# Changing a minibinder against XerC, variant by variant

The target was the tyrosine recombinase XerC from Bifidobacterium longum.

Target sequence: MSSTQFDGDIDSFVSYLKSNRGLSANTLKAYRADLTACLHLFELRGVTDLNEITLDDLRSWMAVESRDHARSSMARKTVAVRGFFAWAYEHGLTTTDPAATLMTPSIPSTLPAVLTESQAEQLLDVAEHAVATNQYKDDGGAAAAPGSGKAAGKTADKSADTVNRSEAPARADKRDNARVTAESQRNAAILELLYATGIRVAELVSMDIADIDFSNRTIKVTGKGNKQRVVPFGLPAQRALETWLEQGRPVLARTATDAVKSRAANALFLGARGGRIDQRIARDIVHRAAREAGVPDISPHALRHSAATHMLDGGADLREVQEMLGHSSLKTTQRYTHVSIEQLKNRYGQAFPRA

Starting binder sequence: HLTPDEEIILKASMILQLVAAGIDQEDLAVLFYYTVIKKSSLKQLDMVDDFFLQNVDKFPEDQQDTVEYLVLYVEQESEKRKSQ

Predicted complex (target, then binder):
């Protein structure tokens, strides 16, 4: 890296950062290199005074650098240059800050919406209500109006509302009602499990019954690269899973041909034909539940992020979040350790020390 | 009892632990945005940048790229707010 007439100014800035912001030696070295290259470019263009450098000059520099560098590397370079000119202005080396409105290269990202905890509760409540409603209809409860009062322990006679009960529902109609109930039980279990565990839809549809450990309330999940992890779930998910397995799953399994039954014997979740549930159906279940609940229409991926966000904000053990999301091998060479409360207080809590 | 500034850095530190654990970059970006960036003032975003840059050398090169990518989200949010 060639020297520049601005080396003294760069040295002063780097010393300022070391003393006031505690940046690592390697970060300071990278900043020094970035600033030296940037200011040398302008020096070659005839600049002899920092006050000659304009925003347009800095945009030109960014355009040149972006041809040869990744966006993340450009972010560091841009931060270094903005920091230098802000410091120079604040310390009287320049009369303006030409980098004040210099923008980093934008990253093309669309971040999914995340539900609030209240919105997630609404979504799950709608699914639970659908189960109760369909179970009631399946049990023949056509006249369970609250106004009946259930006086004398005898409901309004469903025979009156179902005067054609012996004449109307054929055996196929009863199986259709039972199938609707079973599907609502499946859907509630899917939603409860997705939110409780944050797993991906692909992981959920691939699960077998044996992957659930009800005694420990955990699931075994197979993720990318056939890596397995164990994720806990709570009582709401357990109750939904038990209802599905005891009542709903047998109903859907019974609709399958013998070949399908054999292939899907171990599958946790089934489609309407008794085979392993399709990812597309599972995705649709999430979208429909969100729409029916009146919450943002989110994907299963966004529901997973909602769960992880709520756990992290709620103070969950970081290891639980790592298990939910699926971590890689622990044999990395990284040296980073999580900040302790003592380190945090010593570095960031200086304004009002406590006894 | 953590001050607001201490709480933000604690959560930023949790994000770096997730980087160290090899959590997928897309998941990291979403968590980082909703637990740190969205909840931070402009001054706190500067603190988060400094914190990440103070610690980036502690990661292997492929994870350094991830940390720097997260810095882009902080910079993008800061620019968005200053332009409003």
């Amino acid at each position: 890296m060639s020297s520049t007439q601005f080396d003294g100014d760069i040295d002063s800035f780097v010393s300022y950062l070391k003393s006031n912001r505690g940046l690592s030696a390697n970060t300071l070295k990278a900043y020094r290199a970035d600033l030296t290259a940037c200011l040398h470019l302008f020096e070659l263009r005839g600049v002899t005074d920092l006050n000659e450098i304009t925003l347009d000059d800095l945009r030109s520099w960014m355009a040149v650098e972006s041809r040869d560098h990744a966006r993340s590397s450009m972010a560091r370079k841009t931060v270094a240059v903005r920091g230098f000119f802000a410091w120079a202005y604040e310390h009287g080396l320049t009369t303006t800050d030409p980098a004040a409105t210099l923008m980093t290269p934008s990253i093309p990202s669309t971040l999914p919406a995340v539900l609030t905890e209240s919105q997630a509760e609404q979504l799950l409540d709608v699914a639970e209500h659908a189960v109760a409603t369909n179970q009631y209809k399946d049990d023949g409860g056509a006249a369970a109006a609250p106004g009946s009062g259930k006086a004398a322990g005898k409901t309004a006679d469903k025979s009156a509302d179902t005067v054609n009960r012996s004449e109307a529902p054929a055996r196929a109609d009863k199986r259709d009602n039972a199938r609707v109930t079973a599907e609502s039980q499946r859907n509630a279990a899917i939603l409860e499990l997705l939110y409780a565990t944050g797993i991906r839809v692909a992981e959920l549809v691939s699960m077998d019954i044996a992957d659930i450990d009800f005694s420990n309330r955990t699931i075994k999940v197979t993720g990318k690269g056939n890596k397995q992890r164990v994720v806990p779930f709570g009582l709401p998910a357990q109750r939904a899973l038990e209802t599905w397995l005891e009542q709903g799953r047998p109903v859907l399994a019974r609709t399958a041909t013998d070949a399908v039954k054999s292939r899907a014997a171990n599958a946790l979740f089934l489609g309407a034909r008794g085979g392993r549930i399709d990812q597309r159906i599972a995705r649709d279940i999430v979208h429909r539940a969100a729409r029916e609940a009146g919450v943002p229409d989110i994907s299963p991926h966004a529901l997973r992020h909602s769960a992880a966000t709520h756990m992290l904000d709620g103070g969950a053990d970081l290891r639980e979040v790592q298990e939910m999301l699926g971590h890689s091998s622990l044999k990395t060479t990284q040296r980073y350790t999580h900040v302790s409360i003592e380190q945090l207080k010593n570095r960031y809590g200086q304004a009002f020390p406590r006894a | 009892h953590l001050t607001p500034d201490e709480e933000i850095i604690l959560k930023a530190s949790m994000i770096l632990q997730l980087v160290a654990a090899g959590i997928d970059q897309e998941d990291l970006a979403v968590l980082f945005y909703y637990t740190v960036i969205k909840k931070s003032s402009l001054k706190q975003l500067d603190m988060v940048d400094d914190f990440f840059l103070q610690n980036v050398d502690k990661f292997p090169e492929d994870q350094q790229d991830t940390v720097e990518y997260l810095v882009l989200y902080v910079e993008q949010e800061s620019e968005k707010r200053k332009s409003q």

Every structure and binding outcome here was computed, and none was measured.

## 1. Q63H

The first variant carried Q63H in binder helix 4 and was predicted to be neutral. The glutamine had only grazed target T332 and Q334, and the histidine made no lasting contact, so there was probably little to lose. The starting binder remained the template, the design on which further changes were made.

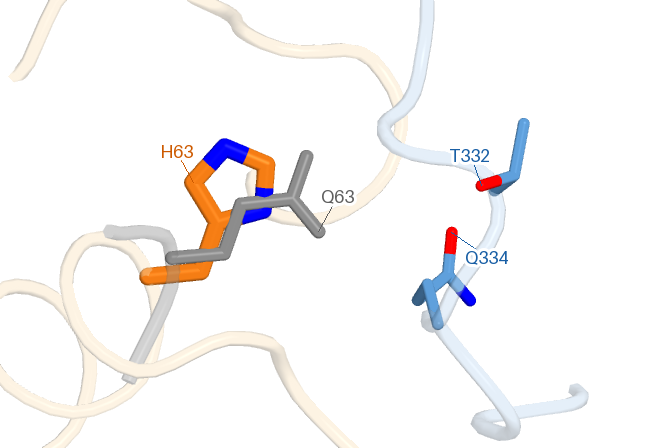
Q63H near target T332 and Q334, with the old side chain gray, the new one orange and target residues blue. The close-ups each come from a single predicted structure, whose polar contacts are dashed; the text goes by what most predictions agree on, which may be fewer bonds.

## 2. E79Q

E79Q, also in helix 4, was favored by the calculation and entered the template. The glutamate had formed a salt bridge with target R82, hydrogen-bonded to T104 and rested against M103 and T104. The uncharged glutamine lay against target A100 instead. These contacts alone did not explain the gain.

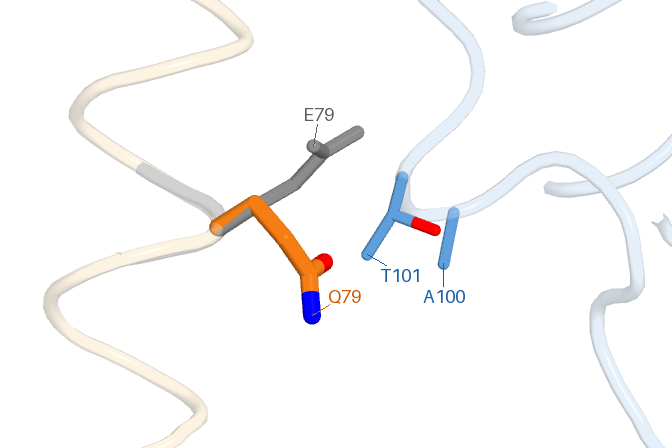
E79Q beside target A100 and T101, with the old binder laid onto the new pose.

## 3. Q63Y

Q63Y placed a tyrosine in helix 4 and was strongly disfavored. The ring reached target Y336, the binder shifted, and binder S13 lost its hydrogen bonds to target Y336 and H338. Since histidine had been tolerated, the larger ring may have intruded on an already occupied site.

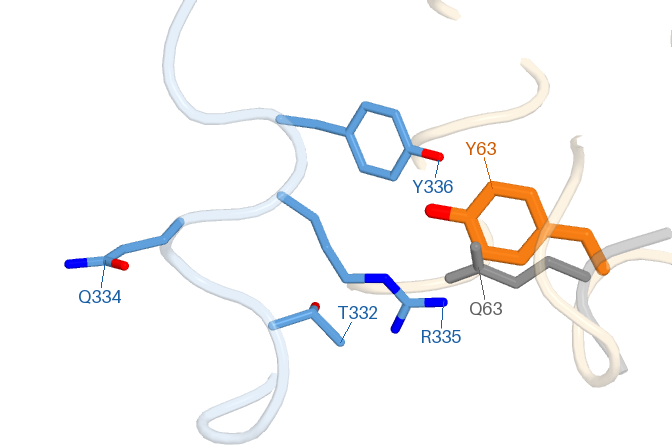
Q63Y with target T332, Q334, R335 and Y336.

## 4. E68F

Next came E68F in helix 4, which was predicted to be highly beneficial and was kept. The glutamate had leaned on target A75 and R76; phenylalanine retained both and added Y31 and V79. An aromatic ring plausibly suited this largely nonpolar patch better than a carboxylate, which is costly to bury.

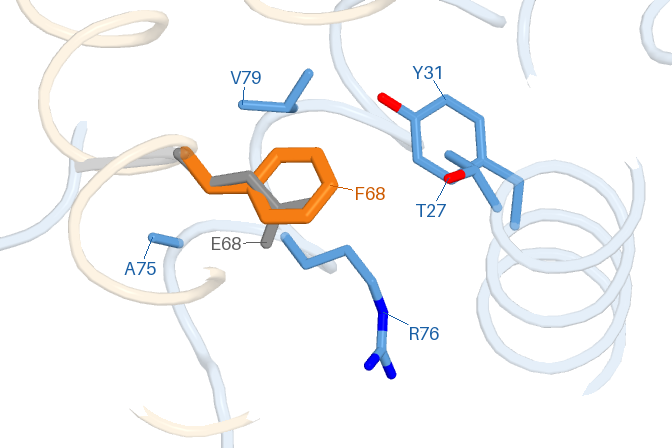
E68F among target T27, Y31, A75, R76 and V79.

## 5. D27H, F51Y, L72F and Y73F

This variant combined D27H in helix 2, F51Y in helix 3, and L72F and Y73F in helix 4. The calculation disfavored it. Binder H27 hydrogen-bonded to target R304 but lacked the aspartate's salt bridges to R200 and R304. Binder Y51 engaged target Y336 in place of V339.

Binder F72 exchanged target A75 and V79 for R82, M103 and T104, while binder F73 stayed on target L111. The lost charge pairing may have mattered, but no change was tested alone.

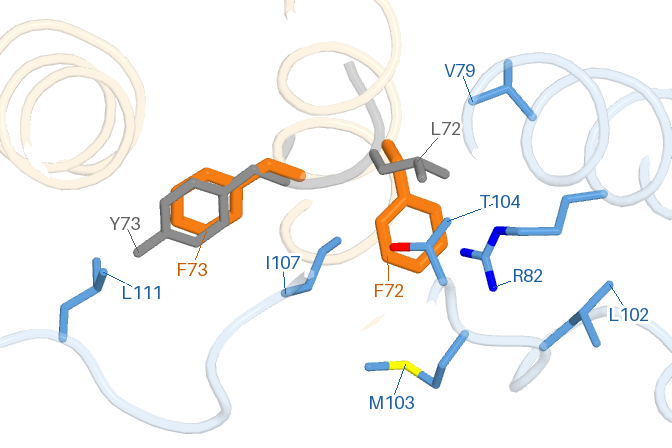
L72F and Y73F with target V79, R82, L102, M103, T104, I107 and L111.

## 6. L10N

In helix 1, L10N was predicted to be neutral, leaving the template unchanged. Leucine had sat loosely beside target H338, V339 and L344. Asparagine hydrogen-bonded to H338 and touched L344, perhaps just repaying the cost of taking its amide out of water.

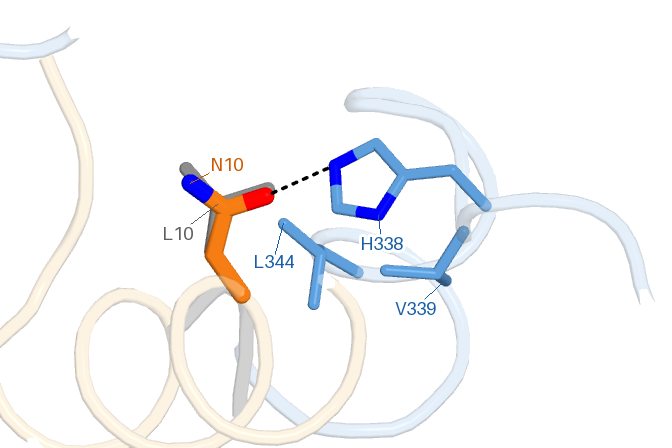
L10N beside target H338, V339 and L344.

## 7. Y69E

Y69E put an acid into helix 4, and the prediction was deleterious. Tyrosine had covered target loop residues S106, I107 and P108, whereas glutamate only skimmed that area. Binder L72 also lost target I107. The loop probably preferred a broad ring in this template.

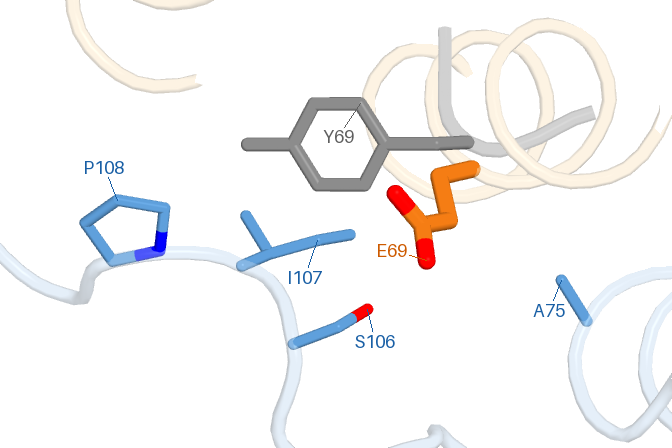
Y69E near target A75, S106, I107 and P108.

## 8. F51D

With F51D in helix 3, the variant was heavily disfavored. Phenylalanine had rested against target V339; with aspartate, the binder could not be placed reliably on the target. A short, charged side chain likely removed important nonpolar packing.

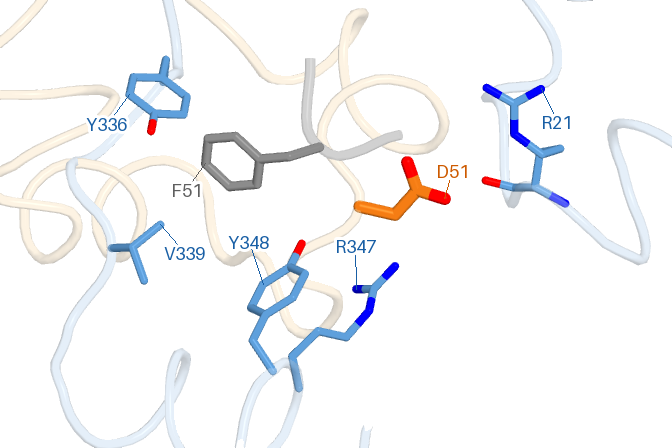
F51D laid onto the earlier design's pose, with target R21, Y336, V339, R347 and Y348.

## 9. E75M

The helix 4 change E75M was neither favored nor disfavored, and was not kept. Glutamate had formed a salt bridge with target R82. Methionine lay against target V79 and R82, with a hydrogen bond from its backbone to R82, so the new contacts apparently offset the lost ion pair.

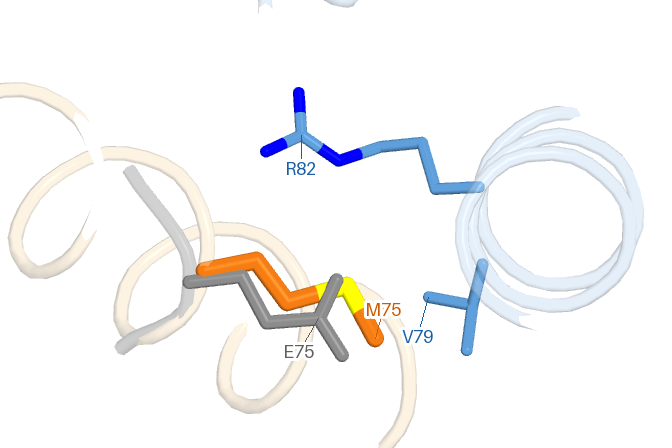
E75M with target V79 and R82.

## 10. L10N, D49K, T66F and Y69E

L10N in helix 1 and Y69E in helix 4 returned alongside D49K in helix 3 and T66F in helix 4. The set was predicted to be beneficial, and all four entered the template. Binder N10 again hydrogen-bonded to target H338, and binder E69 touched target I107. D49K removed a salt bridge to target R21, and neither residue at binder position 66 held a target contact.

Alone, L10N had been neutral and Y69E deleterious, so the gain presumably involved the other changes or their interplay. Binder L18 and I23 gained contact with target Q322, but no single change could be credited.

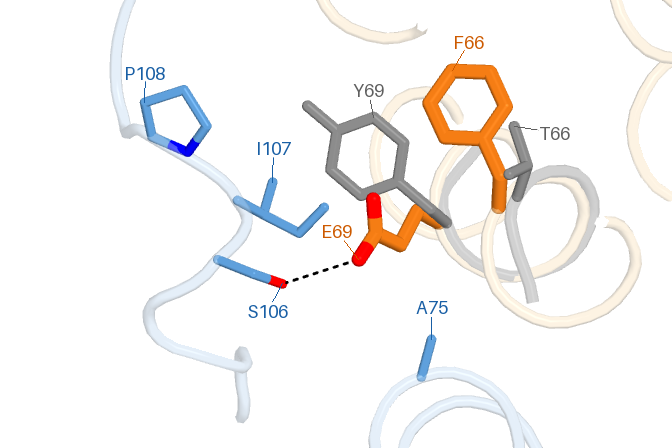
Y69E and T66F with target A75, S106, I107 and P108.

## 11. N10Q

N10Q lengthened an amide in helix 1 and came out neutral in the calculation, so asparagine stayed. Glutamine kept target L344 but lost the hydrogen bond to H338. As with L10N, that bond seemed to add little net benefit.

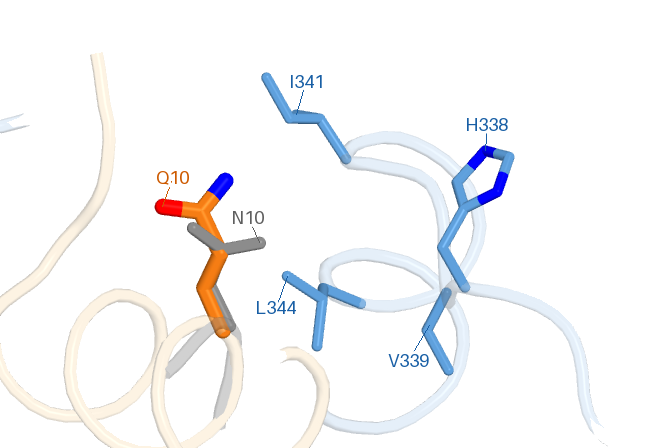
N10Q near target H338, V339, I341 and L344.

## 12. M14V, I15W, D50M and F68Y

M14V and I15W in helix 1 were joined by D50M in helix 3 and F68Y in helix 4. Together they were predicted to be severely deleterious. Binder V14 kept target L318 but lost L312 and H338, while the bulky binder W15 also met L318. Binder M50 touched target R21 without the former salt bridge, and binder Y68 kept the phenylalanine's partners. The pose moved, possibly because helix 1 had been reshaped, though the cause was not isolated.

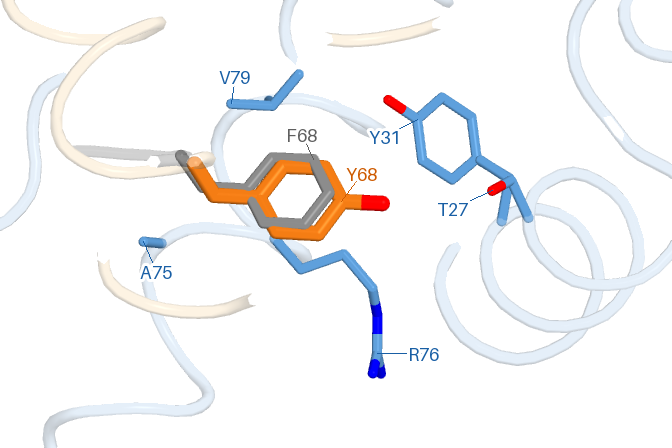
F68Y among target T27, Y31, A75, R76 and V79.

## 13. L16N

L16N, in helix 1, was strongly disfavored by the calculation. Leucine had nestled against target Y336, but asparagine found no stable partner and the binder settled differently. Unlike binder position 10, this site appeared to need a nonpolar side chain.

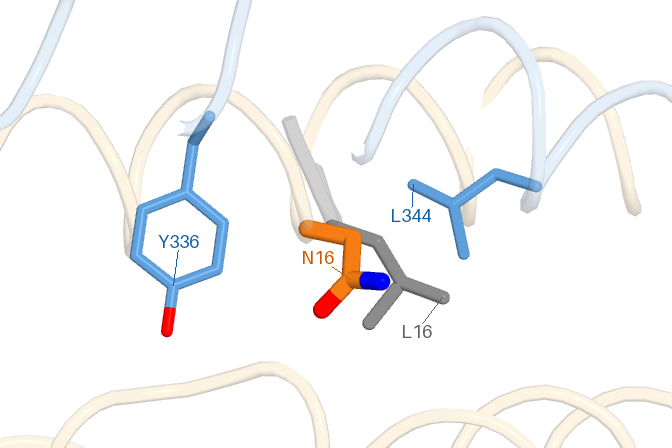
L16N with target Y336 and L344.

## 14. G22Y, L53T, Q63T and Q79N

This variant carried G22Y in the loop after helix 1, L53T in helix 3, and Q63T and Q79N in helix 4. Its predicted effect was highly deleterious. Where glycine had made only glancing contact, binder Y22 formed backbone hydrogen bonds with target S328 and touched S329 and K331. Binder T53 met target R76 instead of L23, binder N79 lost target A100 and T101, and binder T63 had no lasting partner.

The pose shifted, and the binder's N-terminal end lost contacts with target L344 and K345. Which change was responsible remained unresolved.

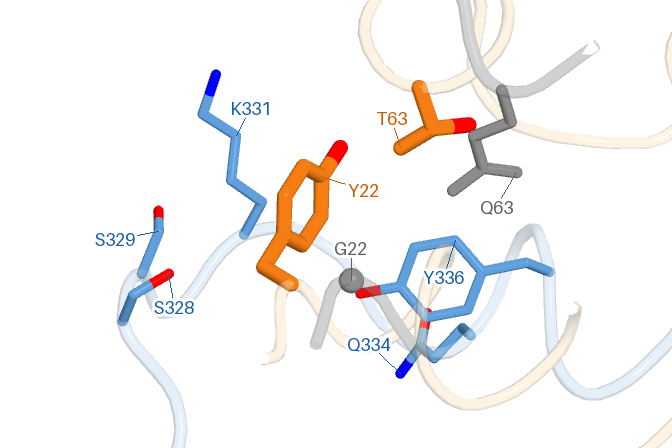
G22Y and Q63T with target S328, S329, K331, Q334 and Y336.

## What the predictions favored

The best design was variant 10, carrying L10N, D49K, T66F, E68F, Y69E and E79Q. It was strongly favored over the starting binder, and its interface was predicted with confidence.

Final binder sequence: HLTPDEEIINKASMILQLVAAGIDQEDLAVLFYYTVIKKSSLKQLDMVKDFFLQNVDKFPEDQQDFVFELVLYVEQESQKRKSQ

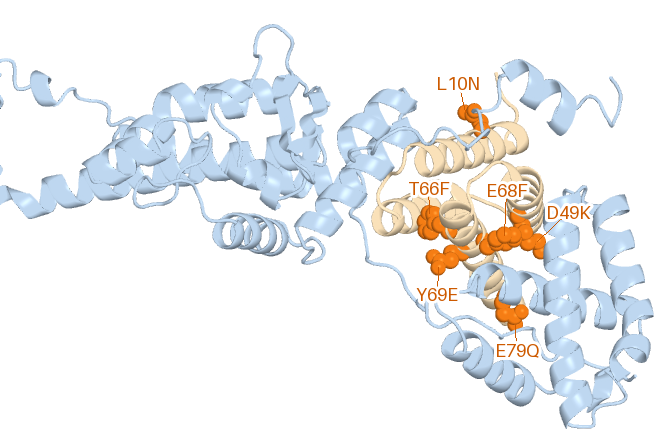
The final complex, with the target pale blue, the binder pale orange and side chains that differ from the start as orange spheres.

The predictions most clearly favored nonpolar side chains at three binder positions: phenylalanine at 68 against target Y31, A75, R76 and V79; leucine at 16 against target Y336; and phenylalanine at 51 against target Y336 and V339. Glutamine was preferred to glutamate at binder position 79, while positions 10 and 75 tolerated the alternatives tried.

With less certainty, because they were changed only in groups, the predictions favored keeping binder M14 against target L312, L318 and H338, and the acidic binder D27 and D50 opposite target R304 and R21, respectively. They disfavored asparagine at binder position 16, aspartate at 51, tyrosine at 63 and, as a lone change, glutamate at 69. Every variant that shifted the pose was strongly disfavored, even when it gained new contacts.